How does a binder grip a surface where exposed hydrophobic side chains lie among charged ones? Covering the nonpolar patches is favorable, but any carboxylate or arginine buried along with them needs a partner to replace the water it loses. That is the problem at this site on the killer suppression protein HigA from Burkholderiales, and our binder is a nanobody. All the structures here are computed, so every effect on binding is a prediction rather than a measurement.

The target sequence is: MPIQLAFQDENLRKVCESTVSAKRKYGGLAGPSLHARLADLKAADSPSDLVDWGLAKFDQASDSQIIIFIDDEYHVRAAANHNPPPGTPGKLDWKQVTRVKILSIERANEN

The starting nanobody is: EVQLVESGGGLVQPGGSLRLSCAASGFTFSSYWMSWVRQAPGKGLEWIGRINSYGYTGYNPSLESLVTISRDNSKNTLYLQMNSLRAEDTATYYCARIPLGVSLLSPFAFDYWGQGTTVTVSS

The predicted pose of the binder on its target:
Amino acid sequence: MPIQLAFQDENLRKVCESTVSAKRKYGGLAGPSLHARLADLKAADSPSDLVDWGLAKFDQASDSQIIIFIDDEYHVRAAANHNPPPGTPGKLDWKQVTRVKILSIERANEN
Amino acid sequence: EVQLVESGGGLVQPGGSLRLSCAASGFTFSSYWMSWVRQAPGKGLEWIGRINSYGYTGYNPSLESLVTISRDNSKNTLYLQMNSLRAEDTATYYCARIPLGVSLLSPFAFDYWGQGTTVTVSS
Repeated sequence: MPIQLAFQDENLRKVCESTVSAKRKYGGLAGPSLHARLADLKAADSPSDLVDWGLAKFDQASDSQIIIFIDDEYHVRAAANHNPPPGTPGKLDWKQVTRVKILSIERANEN
Repeated sequence: EVQLVESGGGLVQPGGSLRLSCAASGFTFSSYWMSWVRQAPGKGLEWIGRINSYGYTGYNPSLESLVTISRDNSKNTLYLQMNSLRAEDTATYYCARIPLGVSLLSPFAFDYWGQGTTVTVSS
């Protein structure tokens, strides 16, 4: 089942859905890579597949967030977008996540 | 021009260990994700694993306990550590570059390959 994406705000949605907007904001290398990683996320069975394949990591500070790698400069922060969250309280079951909210695109060296 | 040159192959006894290297040139190595692939004689290609520009790895589950991929961006070099080698690990081992801006769920998305280094595991 494809993963459904939501976005923190409209400007983020435009960048994530428009080649022109992504290239303008992040350049000719990071823009296309952003869109390729989002396509991989939408095609995966769950976000944990991306972690297993080295395309993402689970966030250490939040058990509901995932970091999806774009390139050496940028990454995507995203969260599971379920109510109620799958799994048990305090322990998200990422294998059951089918809805993801894109929170931000961040420089990798600002964590 | 992009070049990938594998080295470190050879004859090794069962149970042994071997570290393969892949020297990269002609591109900004630290910006690219890299992969190792192998091909045993008379068999198809088998994906070993990948490493991203941050050093995070993903592996073929059947090989995960036997291999470790690492990189040294200051030396433009990709590494494959193999342990507890068996006769079935006899193969030609290739490093490959993963292009920027492509879906990784597309088969054979590598844009450049090395010529390979041969590992023979035999008593």

Numbering runs sequentially along each chain, with no antibody scheme. Each design makes replacements in the template, the best nanobody so far.

What happens with P99N/G101Y/A109P, all in the binder's CDR3 loop?

Result: The modelled interaction gets much stronger, and this design becomes the template. Gly101 offers only a backbone hydrogen bond to target Ser33, whereas Tyr101 lies against target Leu29, Pro32 and Ser33. Binder Leu100 leaves target Leu29 and gains a backbone hydrogen bond to target Arg37. Covering a helical patch with a ring plausibly helps. Positions 99 and 109 make no lasting contact before or after, but they may shape the loop, so the credit cannot be divided.

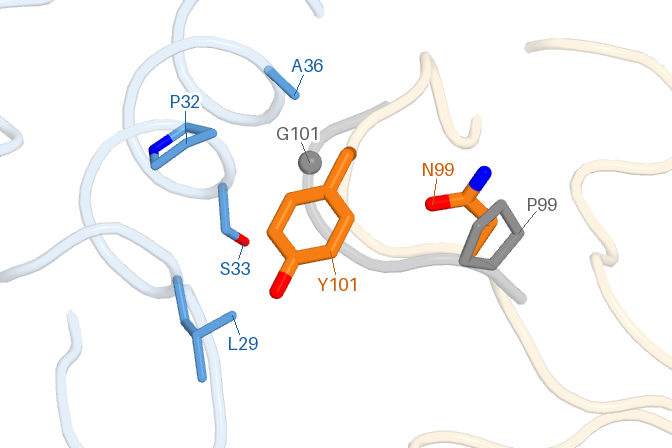
G101Y and P99N near target Leu29, Pro32, Ser33 and Ala36, with old side chains gray, new ones orange and target residues blue. Only one of the repeated predictions is pictured each time, with dashes for its possible hydrogen bonds; the text counts only contacts that most of the models share.

What does L100T, a smaller and more polar side chain in CDR3, do?

Result: The prediction is essentially unchanged, and the template stays. Thr100 keeps the backbone bond to target Arg37 and trades leucine's contact with target Asp71 for a hydrogen bond to target Ser33. Binder Trp33 picks up target Ile70 and Asp71, while binder Tyr101 loses target Ser33. The gains and losses appear to cancel.

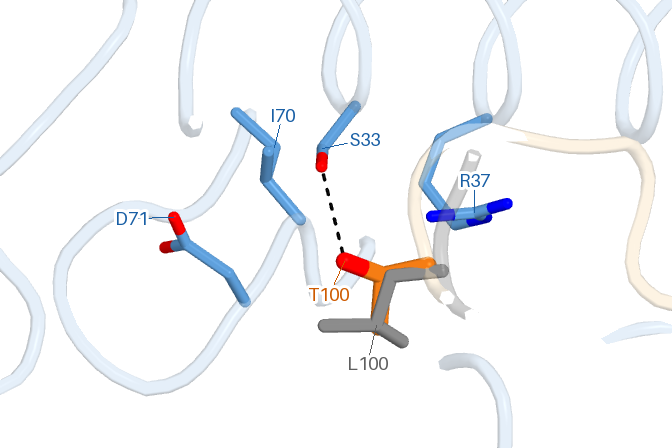
L100T beside target Ser33, Arg37, Ile70 and Asp71.

How does N52D/Y101K fare, adding a charge to both CDR2 and CDR3?

Result: It comes out behind in the prediction. Asn52 only grazes the target, and Asp52 puts a negative charge near target Asp72. Lys101 still covers target Leu29 and Pro32 and bonds to the backbone of target Gly28, but binder Tyr54 and Tyr56 lose contacts. Repulsion between the carboxylates may unsettle CDR2, although the lost ring at 101 could also matter.

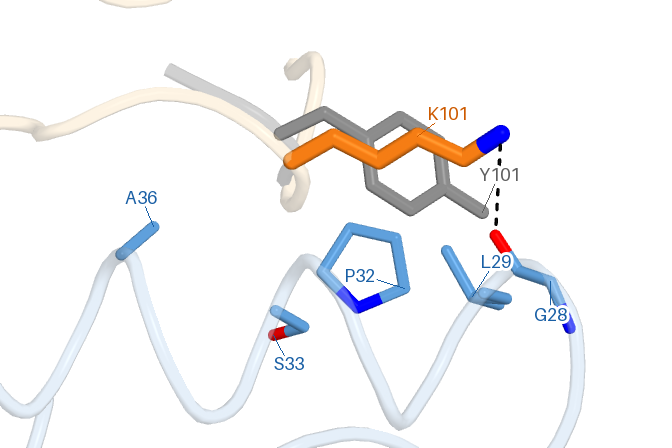
Y101K with target Gly28, Leu29, Pro32, Ser33 and Ala36.

What would you expect from R50Y/T57S/L100R?

Result: It is expected to be a far weaker binder. In the template, CDR2's Arg50 bonds to the backbone of target Trp53 and rests on target Leu55, Thr57 hardly reaches the target, and Leu100 meets target Arg37 and Asp71. The new design cannot be placed reliably, so the lost Arg50 bond and a positive charge near target Arg37 are only candidate causes.

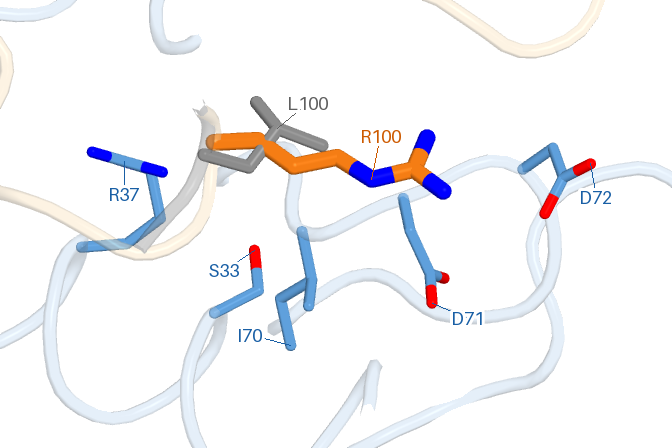
L100R with target Ser33, Arg37, Ile70, Asp71 and Asp72.

And S53R/L105R, which puts arginines in CDR2 and CDR3?

Result: This design falls far behind in the prediction. The template's Ser53 touches target Asp72, and its Leu105 lies against target Asp40, Ala43 and Trp53. Both positions are near acids, yet no dependable binding arrangement emerges. Bulk may outweigh charge attraction, but we have no new contacts to check.

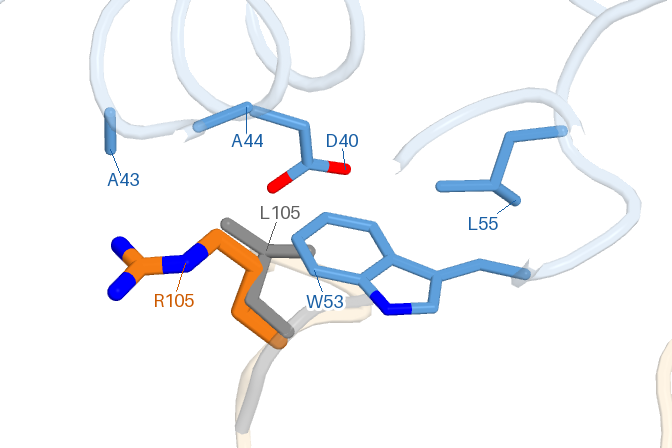
L105R with target Asp40, Ala43, Trp53 and Leu55.

Where does W33F/L104P, in CDR1 and CDR3, take us?

Result: Predicted binding is much weaker, and the geometry of the complex is uncertain. The template's Trp33 rests on target Phe69, while its Leu104 contacts target Arg37 and Leu55 and makes a backbone hydrogen bond to target Asp40. Proline has no backbone NH to donate, a plausible cost that we cannot separate from the smaller ring at 33.

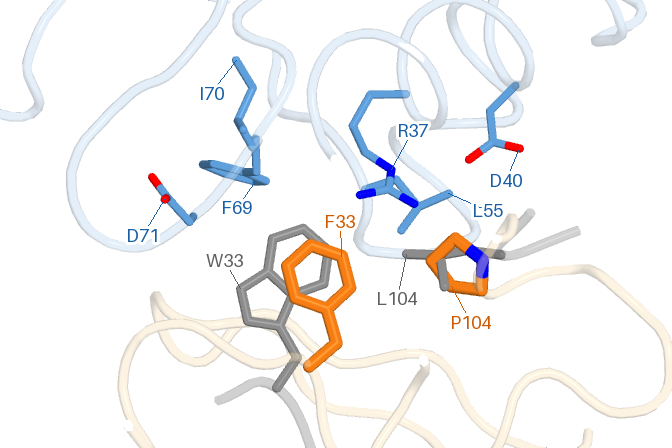
W33F and L104P with target Arg37, Asp40, Leu55 and Phe69.

What about L104Y alone?

Result: The modelled interaction gets stronger, and Tyr104 enters the template. It keeps the backbone bond to target Asp40 and the contact with target Leu55, and its side chain now leans on target Asp40 instead of Arg37. The whole nanobody shifts: its Trp33 gains target Asp71 and Asn111 and a hydrogen bond to target Asp72, while its Ser31, Ser53 and Tyr54 each give up a contact. The benefit may therefore come partly from reseating the binder.

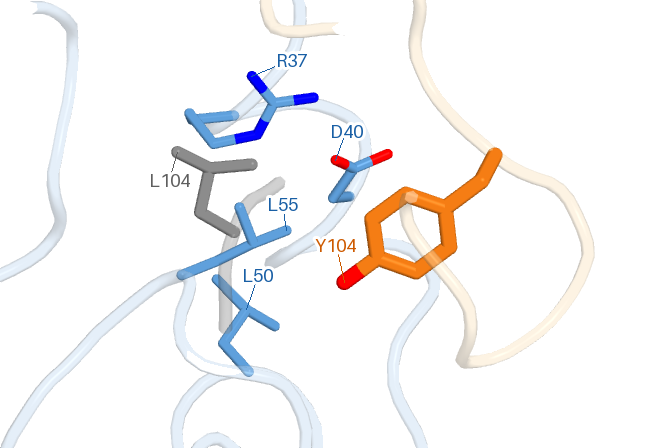
L104Y with target Arg37, Asp40, Leu50 and Leu55, the old binder laid onto the new pose.

How does the CDR3 pair L105R/P107G compare?

Result: It comes out ahead in the prediction, and both replacements are carried forward. By now Leu105 has no stable contact, whereas Arg105 reaches target Ala43. Gly107 gives up proline's faint touch on target Trp53, and binder Asn52 gains a bond to the backbone of target Asn111. Either added reach or loop flexibility could be responsible. Notice that L105R also appears in the unfavorable pairing with S53R, where both its companion and the template differ.

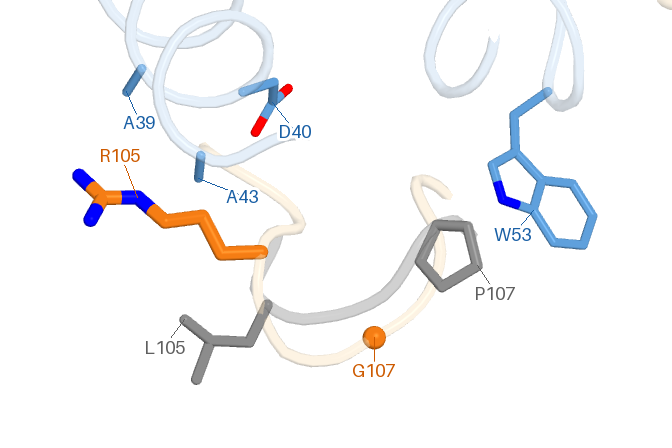
L105R and P107G with target Ala39, Asp40, Ala43 and Trp53.

What follows from Y56L, an aliphatic side chain for an aromatic one in CDR2?

Result: The modelled interaction gets much weaker. Tyr56 lies against target Glu110, but Leu56 finds no lasting partner. Binder Trp33, Arg50 and Asn52 also lose contacts with target Asn111, suggesting that the ring helps hold the target's C-terminal tail where these neighbors can reach it.

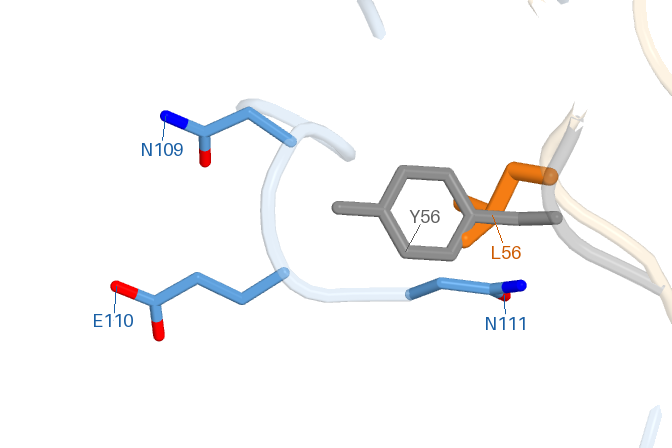
Y56L beside target Asn109, Glu110 and Asn111.

How does the complex respond to R50G?

Result: A much weaker binder is expected. Arg50 now bonds to the backbones of target Gly54 and Asn111 and lies on target Phe69. Glycine does none of this, and binder Trp33 and Asn52 lose contacts with target Asn111 too. This single replacement suggests that arginine's length and multiple donors tie separate parts of the site together.

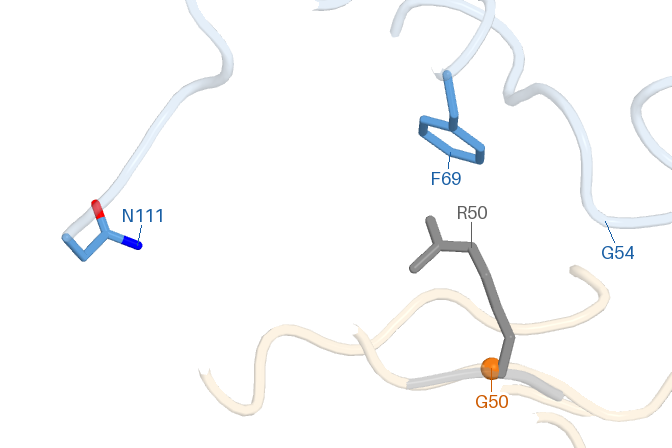
R50G with target Gly54, Phe69 and Asn111.

Back at position 56, what does Y56H do?

Result: It draws level in the prediction, so the template keeps tyrosine. His56 preserves the contact with target Glu110 and adds a hydrogen bond to the backbone of target Asn109, with no evident net gain. Comparing tyrosine, histidine and leucine, we can infer that a flat ring with some polarity suits this spot.

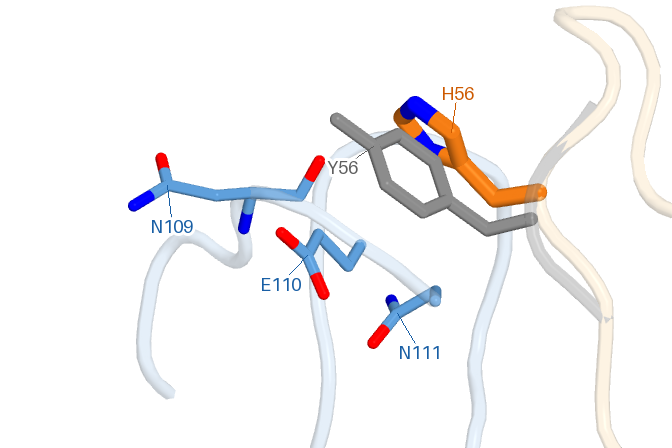
Y56H beside target Asn109, Glu110 and Asn111.

What if CDR2 gains bulk and CDR3 sheds some, with N52Y/I98A/L100V?

Result: The prediction puts it far behind. Tyr52 loses asparagine's hydrogen bond to target Asn111 and only brushes target Phe69 and Asp72. Ala98 loses a marginal contact with target Leu55, and Val100 keeps the backbone bonds to target Ser33 and Arg37 but no longer reaches target Asp71. Binder framework residue Trp47 also leaves target Asp52 and Trp53. New contacts elsewhere apparently cannot offset these scattered losses.

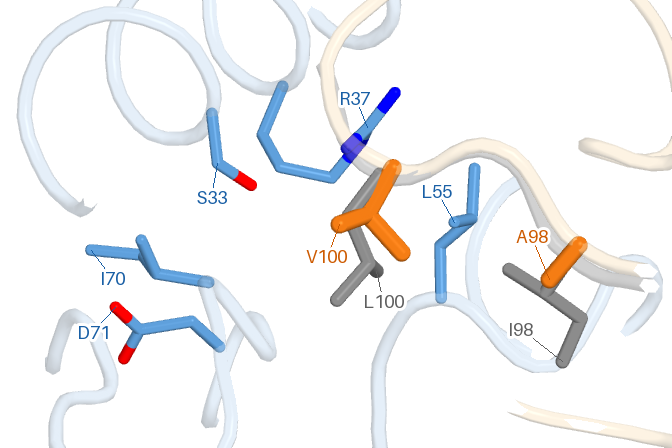
L100V and I98A with target Ser33, Arg37, Leu55 and Asp71.

What do you predict for W33N/R50F/Y101F, one replacement in each CDR?

Result: Modelled binding is far weaker, with no trustworthy placement on the target. The template's Trp33 spans target Phe69, Asp71, Asp72 and Asn111, a reach that asparagine probably cannot match, and Phe50 cannot supply arginine's side-chain hydrogen bonds. Removing the hydroxyl of binder Tyr101 looks milder, but its effect is not isolated.

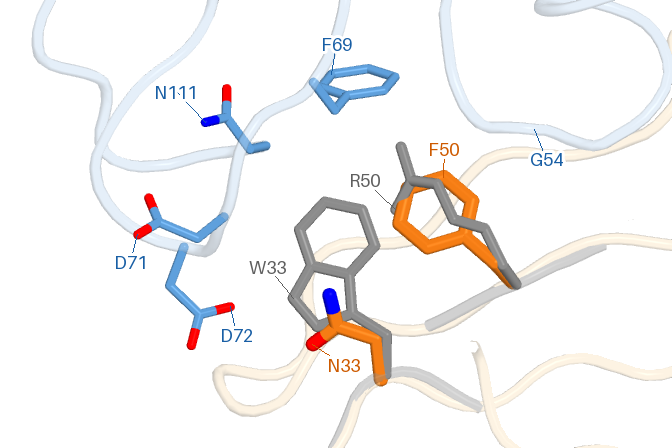
R50F and W33N with target Gly54, Phe69, Asp71, Asp72 and Asn111, the variant laid onto the earlier design's pose.

How about S53K/Y101L/V102L?

Result: It is expected to be a much weaker binder. Lys53 forms a salt bridge with target Asp72, replacing serine's side-chain and backbone hydrogen bonds to it. Leu101 still covers target Leu29 and Ser33, and Leu102 keeps the backbone bond to target Arg37. These local contacts do not explain so large a drop, though binder Asn52 loses its bond to target Asn111 and binder Pro109 leaves target Trp53.

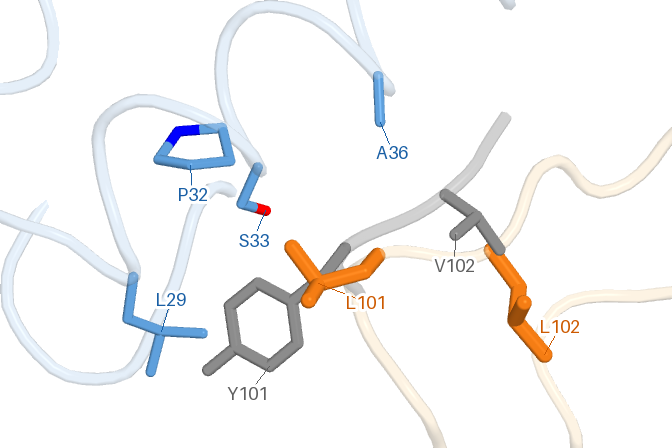
Y101L and V102L with target Leu29, Pro32, Ser33 and Ala36.

Where does R50H/Y101I/Y104I land?

Result: The modelled interaction gets weaker. His50 retains target Gly54 and Phe69 but misses Asn111, and binder Trp33, Asn52 and Tyr56 also lose contacts with the tail. Ile101 exchanges target Leu29 for Pro32, while Ile104 holds target Asp40 but loses Trp53 and Leu55. Shorter reach is a reasonable explanation at any of the three positions.

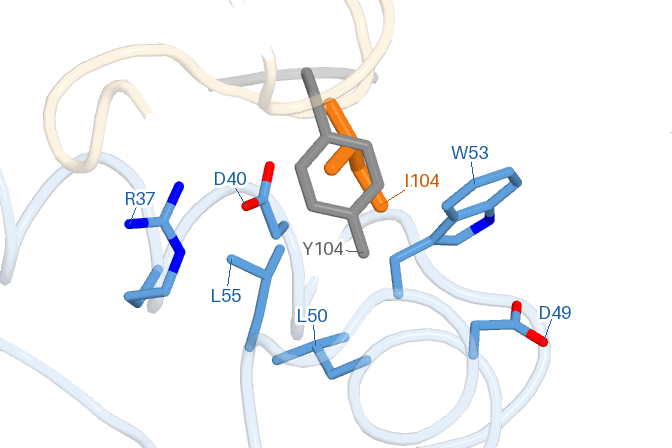
Y104I with target Arg37, Asp40, Trp53 and Leu55.

What is the effect of S53G/Y104P?

Result: It comes out far behind in the prediction. Gly53 loses both hydrogen bonds to target Asp72. Pro104 still touches target Asp40 but loses the backbone bond to it, along with tyrosine's contacts with target Trp53 and Leu55. Both designs containing Pro104 fit the idea that this backbone NH matters, though neither tests it alone.

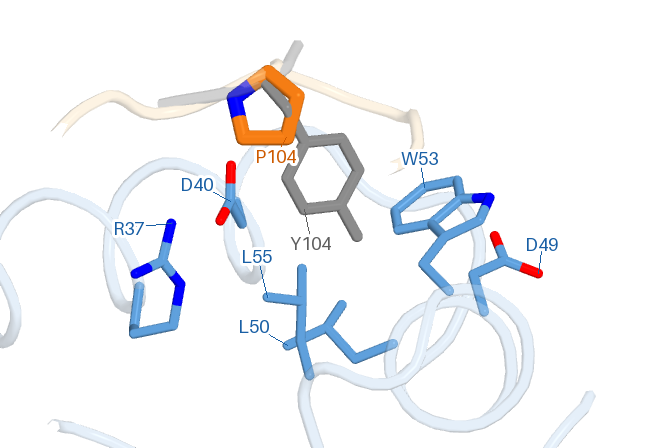
Y104P with target Arg37, Asp40, Trp53 and Leu55.

And proline one position earlier, S103P?

Result: Predicted binding stays about the same, and the template stands. Ser103 hydrogen-bonds to target Asp40, whereas Pro103 sits against target Ala36 and Ala39. Nonpolar contact with the helix seems to repay the lost bond.

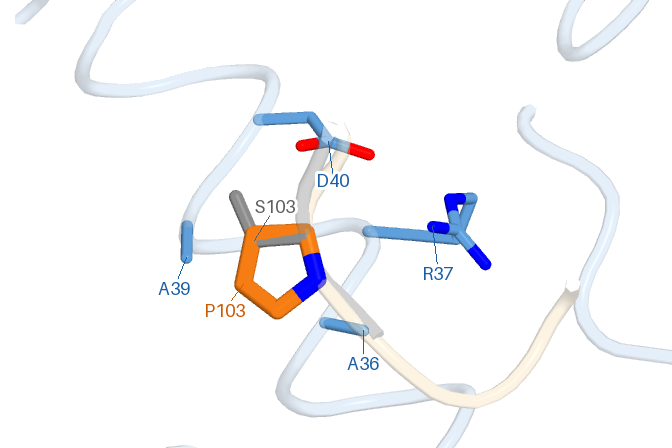
S103P with target Ala36, Arg37, Ala39 and Asp40.

The best design overall is therefore P99N/G101Y/L104Y/L105R/P107G/A109P. It is expected to be a far stronger binder than the starting nanobody, and its interface is modelled with confidence.

Its sequence is: EVQLVESGGGLVQPGGSLRLSCAASGFTFSSYWMSWVRQAPGKGLEWIGRINSYGYTGYNPSLESLVTISRDNSKNTLYLQMNSLRAEDTATYYCARINLYVSYRSGFPFDYWGQGTTVTVSS

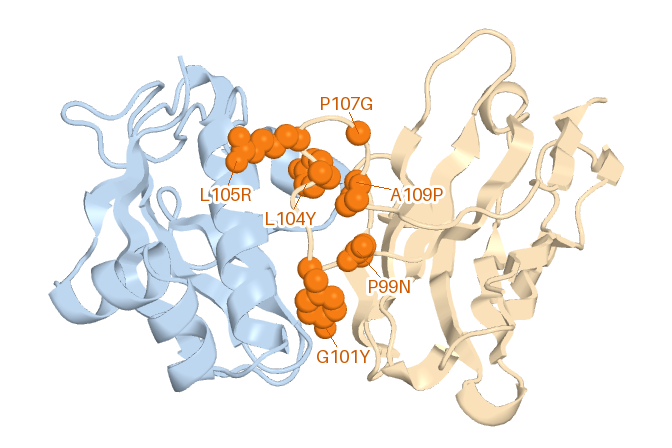
The final complex, with the target pale blue, the binder pale orange and side chains that differ from the start as orange spheres.

So what does this target want from a binder? Along its helix, the predictions favor a CDR3 whose backbone at 100, 102 and 104 bonds to target Ser33, Arg37 and Asp40. They favor tyrosine at 104, against target Asp40, Trp53 and Leu55. Binder Tyr101 and Arg105 extend the helical contact, and binder Trp47, Phe108, Pro109 and Phe110 gather around target Trp53, though none of these is tested alone.

At the target's acidic loop and tail, the predictions favor a long hydrogen-bond donor, arginine, at binder position 50 and a ring, tyrosine or histidine, at 56. Combined replacements also argue, less directly, for keeping the binder's broad Trp33 and its small, polar Asn52 and Ser53. Threonine at 100 and proline at 103 are tolerated. The predictions counsel against proline at 104, an acid near target Asp72, and replacements that release the target's tail.